# Reading a minibinder's interface with SecA

The surface this binder covers is a patch of helices and loops on SecA, the bacterial preprotein translocase subunit, where hydrophobic side chains lie beside charged ones. The binder is a 65-residue miniprotein that meets it with two helices.

Target sequence: MVRASGLNATVVYDIFSGKSRPGRDHAIMLAFGLKCTLRETQRLLRLAGVSELWCKQRRDAIIIWCIRNGFDRIATDDELYRMGEATLLPAD

Starting binder: MSERKRRIIRILEEIVIILIAFIINAEEFAKKSGGKDAKEAREIFEILKKLVRILLRALDELEED

Predicted complex (target, then binder):
């Protein structure tokens, strides 16, 4: 059982004490993980404090197309790579 | 749109902002941890992602009115 009493304050405190802020690509990847529509993605990006996707930017247009066609993050990165654009998940 | 509705939207958006921060930190914790701790962190961030999804849908519905 996942929710054994073993999920304790230590794990919760470590998560709550984090100071990480999402970069733009991290927020876009989050939107894919949440299976967001384009509209939900744009709101998520705005609320994360990063710029929304803009169809007049080539990379962003590819991402928009992938969202509209139901691609997941991996398939979207395949398209970005094929089209010569930087992927969402860095090579590191 | 009424001022009351506008305030509700703002409150829900602030909740989403907080949840985004928790999700990002849970992901970072899971990367740095192994075994049981990583599994627990992933379970936490899955719950938080479901909450964000629900809130984003609610926000869309409120703004369509």
């Amino acid at each position: 059982m996942v929710r054994a009493s073993g999920l304790n304050a230590t794990v919760v405190y470590d998560i709550f004490s984090g100071k990480s802020r999402p970069g733009r690509d991290h927020a876009i990847m989050l939107a894919f993980g949440l299976k967001c529509t384009l509209r939900e993605t744009q709101r998520l990006l705005r609320l994360a404090g990063v710029s929304e996707l803009w169809c007049k930017q080539r990379r962003d247009a590819i991402i928009i197309w992938c969202i509209r066609n139901g691609f997941d993050r991996i398939a979207t990165d395949d398209e970005l790579y094929r089209m010569g654009e930087a992927t969402l998940l860095p090579a590191d | 749109m009424s001022e009351r509705k506008r305030r509700i939207i703002r409150i829900l958006e602030e909740i989403v902002i907080i949840l985004i921060a928790f999700i990002i930190n849970a992901e970072e914790f899971a990367k740095k941890s192994g075994g049981k701790d990583a599994k627990e962190a992933r379970e936490i961030f899955e719950i938080l992602k479901k909450l964000v999804r629900i809130l984003l849908r609610a926000l869309d519905e409120l703004e369509e009115d």

All structures and binding effects here come from computation rather than measurement. Each candidate carries substitutions in the binder and is compared with the running best, initially the starting design.

## Candidate 1

Would you expect E27→L with I44→Y to loosen the binder's hold?

Result: Yes, the predicted hold is far looser. In the first helix, E27 hydrogen-bonds to target H26, which a leucine side chain cannot do. In the second, I44 only grazes target I15, and tyrosine adds bulk there. The model cannot place this candidate reliably, and either substitution could be responsible.

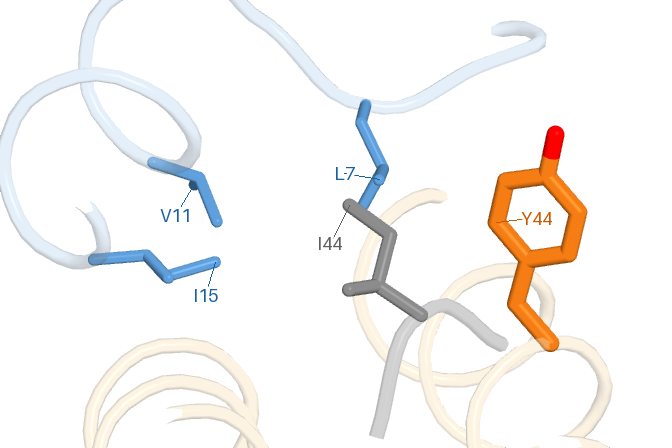
I44→Y near target L7, V11 and I15, with the old side chain gray, the new one orange and target residues blue. Throughout, dashed lines are the polar contacts of just the one model drawn; only those that persist from model to model count as bonds in the text.

## Candidate 2

What happens to binding with N25→M and E43→Q?

Result: It likely stays put. N25, in the first helix, hydrogen-bonds to the target backbone at G18 and S20; methionine instead packs against target F16 and S17. Binder position 43 makes no lasting contact either way. The binder shifts, with I17 gaining target A9 and V12, and I24 trading target S20 for Y13. New packing may offset the lost hydrogen bonding, but the running best stands.

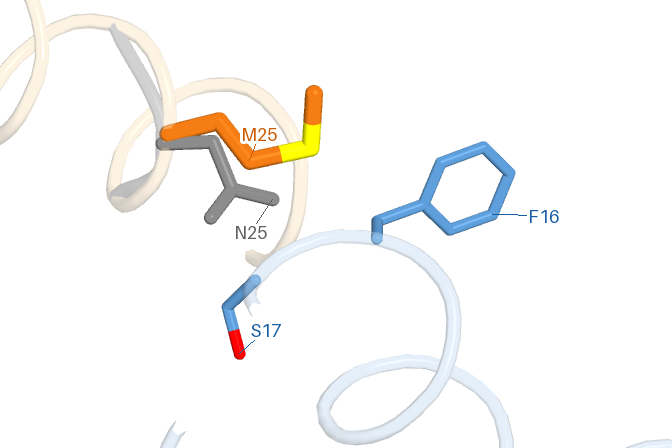
N25→M beside target F16 and S17, with the old binder overlaid on the new pose.

## Candidate 3

After V52→S and D60→Y, does the binder bind more or less avidly?

Result: Far less avidly, the model suggests. Both positions lie in the second helix, where V52 rests against target L34 and D60 forms salt bridges with target R39 and R43. No dependable pose emerges. Serine is less hydrophobic and tyrosine lacks the charge, so either could account for the loss.

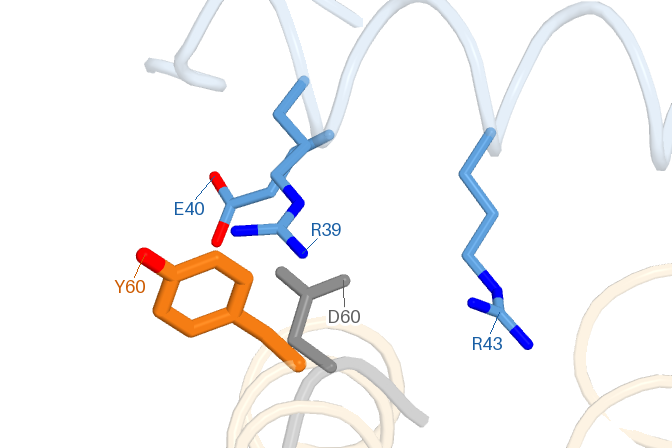
D60→Y beside target R39, E40 and R43.

## Candidate 4

What's the likely effect of N25→H with I44→Y?

Result: Likely a loss in binding. Histidine may fit poorly where N25 meets the target backbone, though the pose is too uncertain to tell. I44→Y appears in another losing pair here, which makes it suspect without isolating its effect.

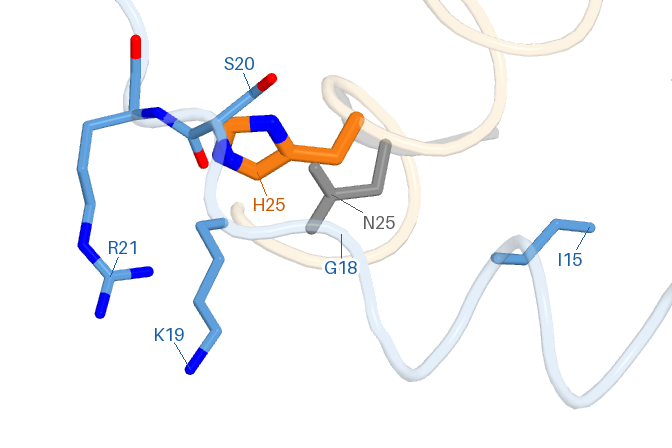
N25→H near target G18, K19 and S20, with the candidate overlaid on the earlier pose.

## Candidate 5

Would you expect E27→T alone to weaken the binder's grip?

Result: Yes, it is predicted to weaken. The shorter threonine gives up the hydrogen bond to target H26 and finds no stable partner. The binder also moves, separating its I20 from target L47 and its I24 from target S20. Which of these changes matters is unclear.

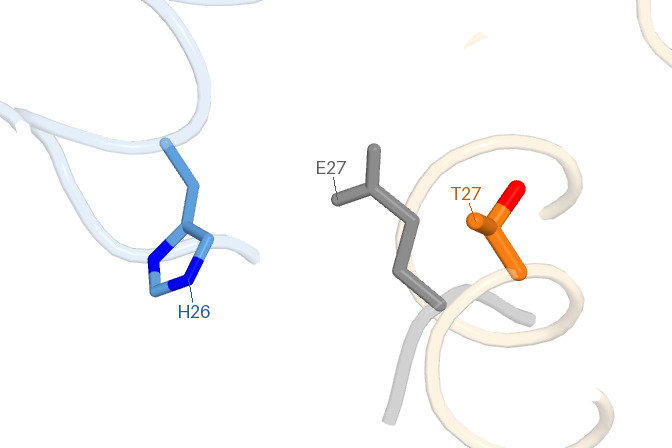
E27→T near target H26.

## Candidate 6

How does binding respond to E13→Y with E27→M?

Result: It likely drops sharply. E13, in the first helix, forms salt bridges with target R43 and R46 and packs against target L47. Tyrosine cannot supply that charge, a plausible cause, but position 27 changes too and the resulting pose is unreliable.

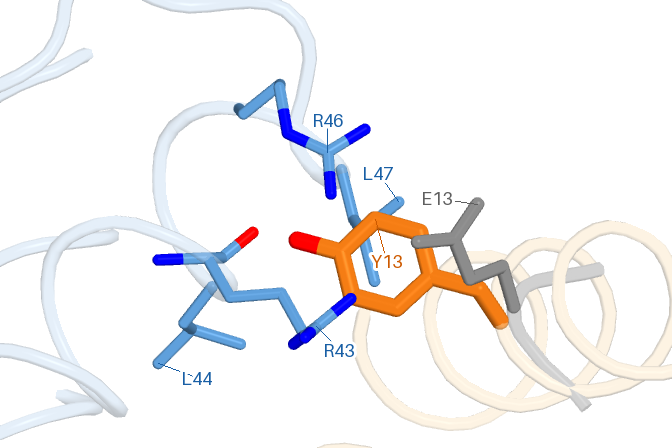
E13→Y among target R43, L44, R46 and L47, with the candidate overlaid on the earlier pose.

## Candidate 7

After K36→V and E63→R, is binding more or less avid?

Result: Much less avid, by prediction. Binder K36 has no persistent target contact, while E63, near the end of the second helix, pairs with target R43. Arginine would turn that attraction into repulsion. This seems the likelier cause, although the substitutions are not separated and no trustworthy pose results.

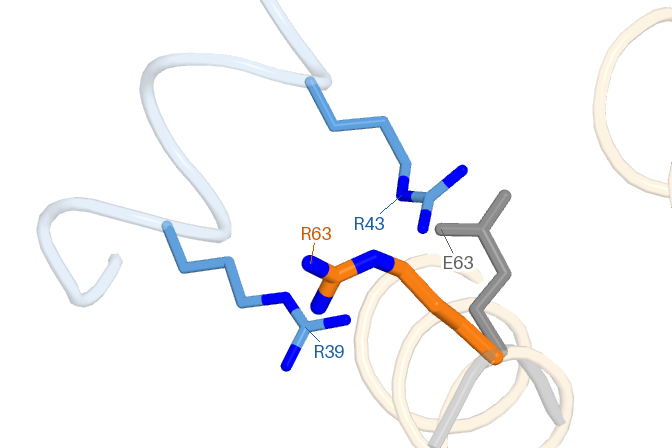
E63→R near target R39 and R43, with the candidate overlaid on the earlier pose.

## Candidate 8

What's the likely effect of I44→V with L59→Q?

Result: Likely a large loss in binding, with no settled pose. Valine trims a side chain that hardly reaches target I15. L59, in the second helix, packs against target R43. Arginine has a hydrocarbon stem beneath its charged tip, and polar glutamine may cover that stem less well than leucine.

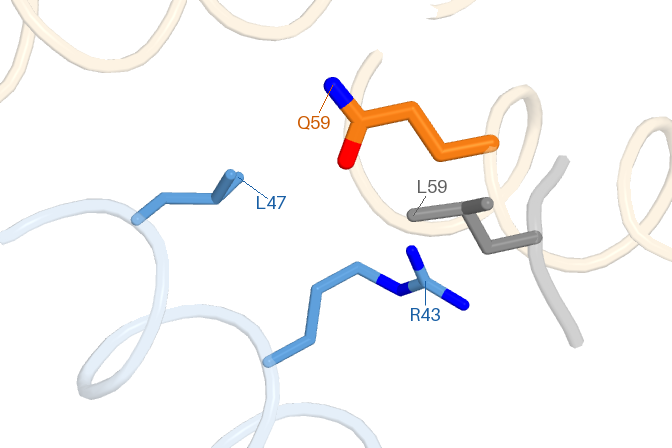
L59→Q near target R43 and L47.

## Candidate 9

Would you expect E13→Q with E63→F to loosen the hold?

Result: Yes, the computed hold loosens greatly, and the binder's placement becomes uncertain. Both glutamates pair with target R43, and E13 also reaches target R46. Glutamine keeps roughly the same shape without the charge, and phenylalanine keeps neither. The outcome fits a need for acidic partners around these arginines.

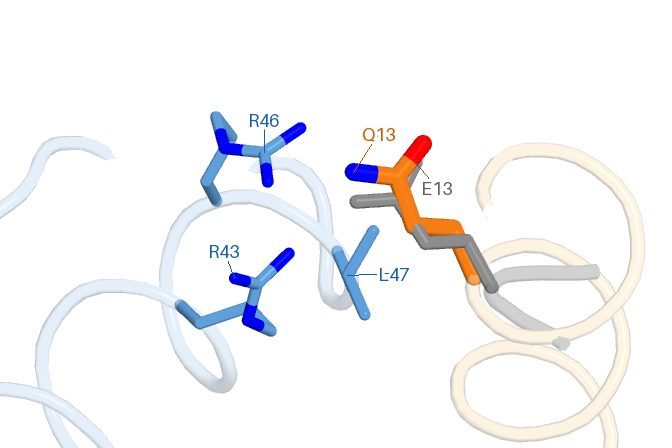
E13→Q beside target R43, R46 and L47, with the candidate overlaid on the earlier pose.

## Candidate 10

What happens to binding with E27→P and R53→K?

Result: It likely goes up. In the second helix, R53 forms a salt bridge with target E40 and hydrogen-bonds to the backbone of target K35. Lysine preserves these, adds a backbone hydrogen bond to target L34, and packs against E40. Proline makes no lasting contact, so the bond to target H26 is evidently dispensable here; binder I24 also leaves target S20.

Lysine's fit may explain the gain, but proline could contribute by shaping the binder's backbone. Both carry forward in the running best.

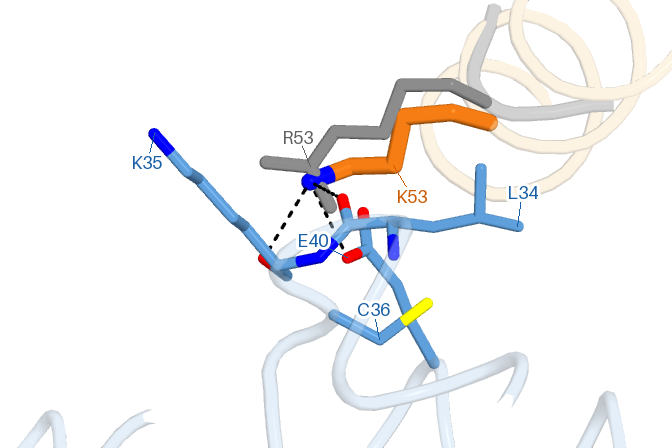
R53→K beside target L34, K35, C36 and E40, with the old binder overlaid on the new pose.

## Candidate 11

After I18→P and L56→A, does the binder bind more or less avidly?

Result: Far less avidly, the prediction indicates, and without a credible pose. I18 only brushes target V12, but proline could disrupt the middle of the first helix. In the second helix, alanine removes most of the side chain that L56 lays against target E40 and R43. Either could be costly.

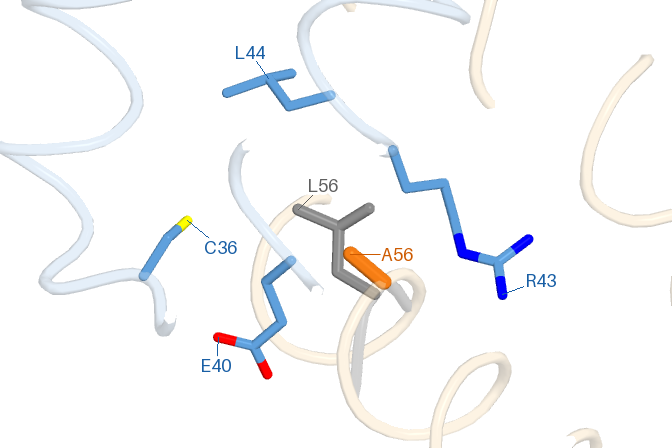
L56→A near target C36, E40, R43 and L44, with the candidate overlaid on the earlier pose.

## Candidate 12

What's the likely effect of F22→R?

Result: Likely no real change. In the running best, F22 of the first helix makes only glancing contact with target F16, and arginine makes no consistent contact. The ring apparently contributes little, though the substitution is not kept.

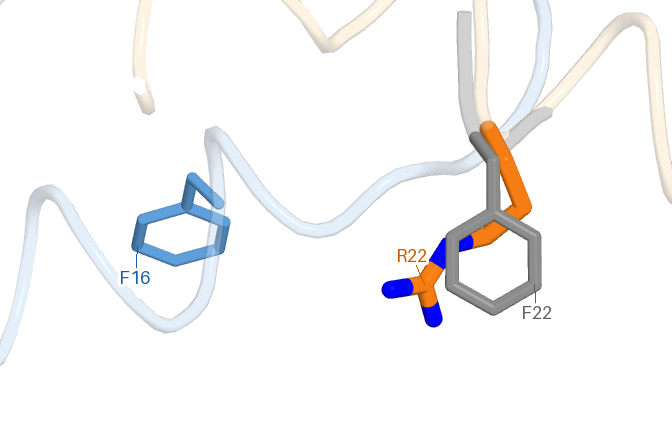
F22→R near target F16.

## Candidate 13

Would you expect E13→L with K53→R to weaken the grip?

Result: Yes, the model predicts a far weaker grip and cannot settle on a pose. Leucine removes the charge facing target R43 and R46, while arginine undoes the lysine substitution beside target E40. The starting design docks with R53, so suspicion falls more on E13→L, although arginine is untested alone alongside P27.

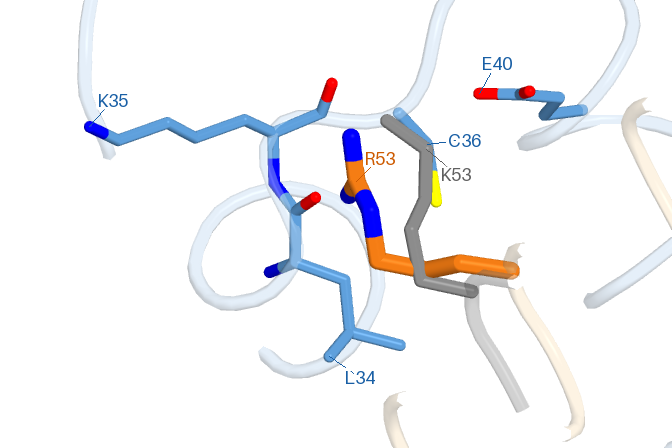
K53→R beside target L34, K35, C36 and E40, with the candidate overlaid on the earlier pose.

## Candidate 14

What happens to binding in the E64→D candidate?

Result: It likely rises. At the end of the second helix, either acid forms a salt bridge with target R39, so the contacts do not explain the gain. Aspartate is one carbon shorter and may give up less flexibility on pairing. D64 joins the running best.

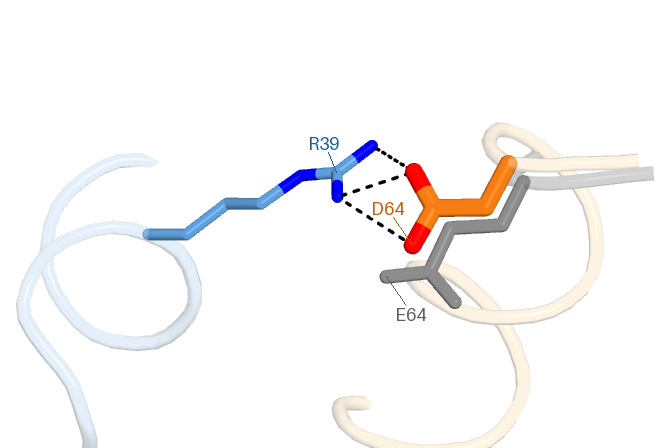
E64→D beside target R39.

## Candidate 15

After E28→S and K49→R, is binding more or less avid?

Result: Apparently neither; predicted binding looks unchanged. In the first helix, E28 packs against target K19 and forms a salt bridge with it, whereas serine scarcely reaches it. In the second, K49 rests on target L34, which arginine only skims. Binder I17 also loses target A9. These contacts seem to have some slack, and neither substitution is kept.

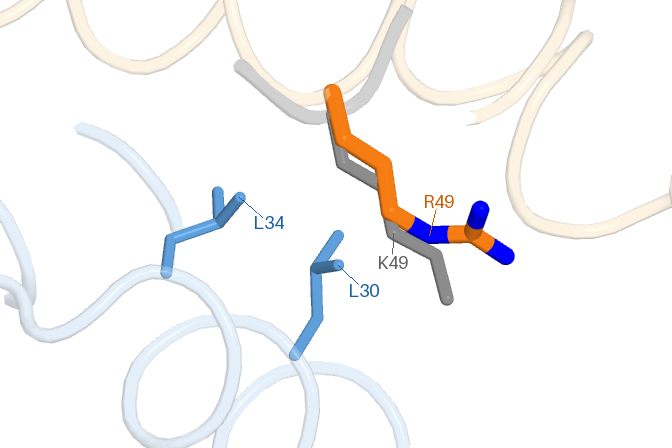
K49→R near target L30 and L34.

## Candidate 16

What's the likely effect of K49→R by itself?

Result: Likely little difference. Arginine now packs against target L30 as well as L34. Both side chains have hydrocarbon stems that can lie against leucine, which may make them interchangeable here. The running best retains K49.

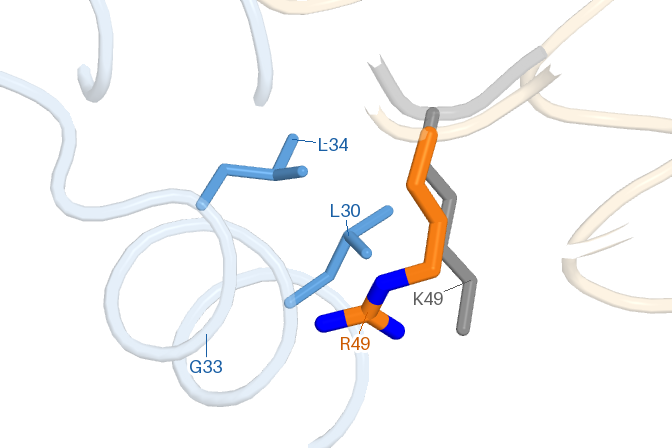
K49→R beside target L30, G33 and L34.

## Candidate 17

Would you expect I17→L with L59→R to loosen the hold?

Result: Yes, the modelled hold is far looser, with no reliable pose. I17, in the first helix, nestles against target N8, A9, V12 and L47, and leucine's different branching may fit badly. Arginine at 59 would bring positive charge up against target R43. Their separate effects are unknown.

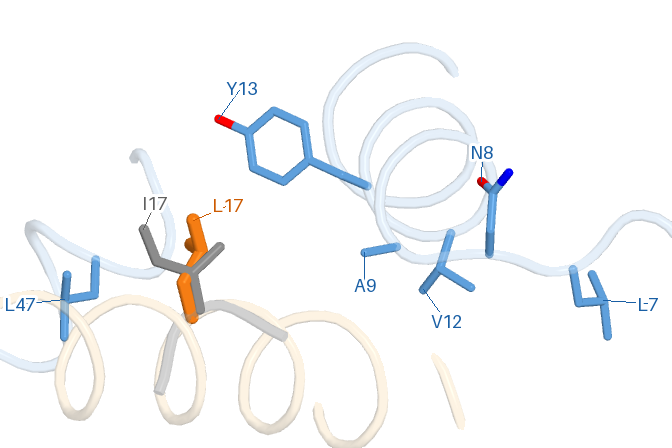
I17→L among target N8, A9, V12 and L47.

## Candidate 18

What happens to binding with K32→N and L59→I?

Result: It likely goes up. Binder position 32, in the first helix, has no sustained target contact before or after. Isoleucine packs against target R43 as leucine does, keeping the hydrophobic character that glutamine and arginine lack. The contacts explain neither the gain nor which substitution supplies it. Both enter the running best.

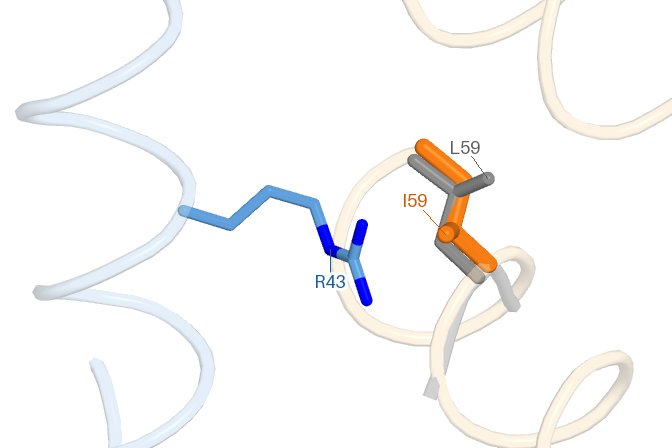
L59→I beside target R43.

## What this target wants from a binder

The best design overall is candidate 18, carrying E27→P, K32→N, R53→K, L59→I and E64→D. It is predicted to bind far better than the starting design, with a confidently modelled interface.

Final binder: MSERKRRIIRILEEIVIILIAFIINAPEFAKNSGGKDAKEAREIFEILKKLVKILLRAIDELEDD

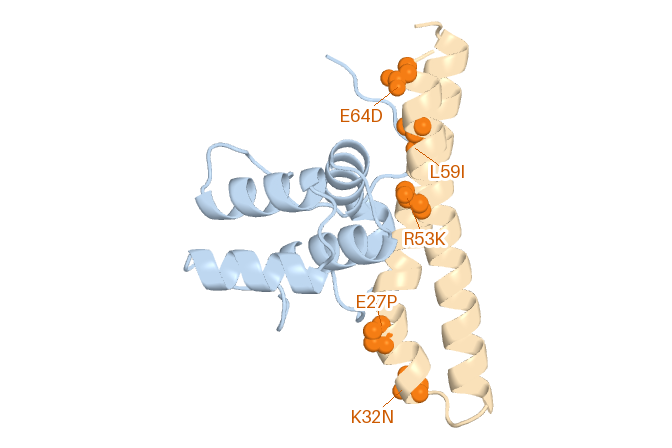
The whole final complex, with the target pale blue, the binder pale orange and side chains that differ from the start as orange spheres.

The predictions favor acidic side chains facing the target's arginines: binder E13 for R43 and R46, D60 and E63 for R39 and R43, and D64 for R39. At 64, aspartate does better than glutamate. They also favor lysine at binder position 53, reaching target E40 and the backbone at K35, though that gain comes together with P27.

Hydrophobic packing supports these charges. Binder V16, I17 and I20 cover target L47, V52 meets target L34, and L56 and I59 lie against target R43. Binder positions 22 and 49 tolerate arginine without predicted benefit.

The predictions argue against removing or reversing the negative charge at binder positions 13, 60 and 63, putting small or polar side chains at 52, 56 and 59, or introducing proline at 18, leucine at 17 or tyrosine at 44. These cautions all rest on paired substitutions and are therefore inferences; only threonine at 27 lowers predicted binding when tested alone.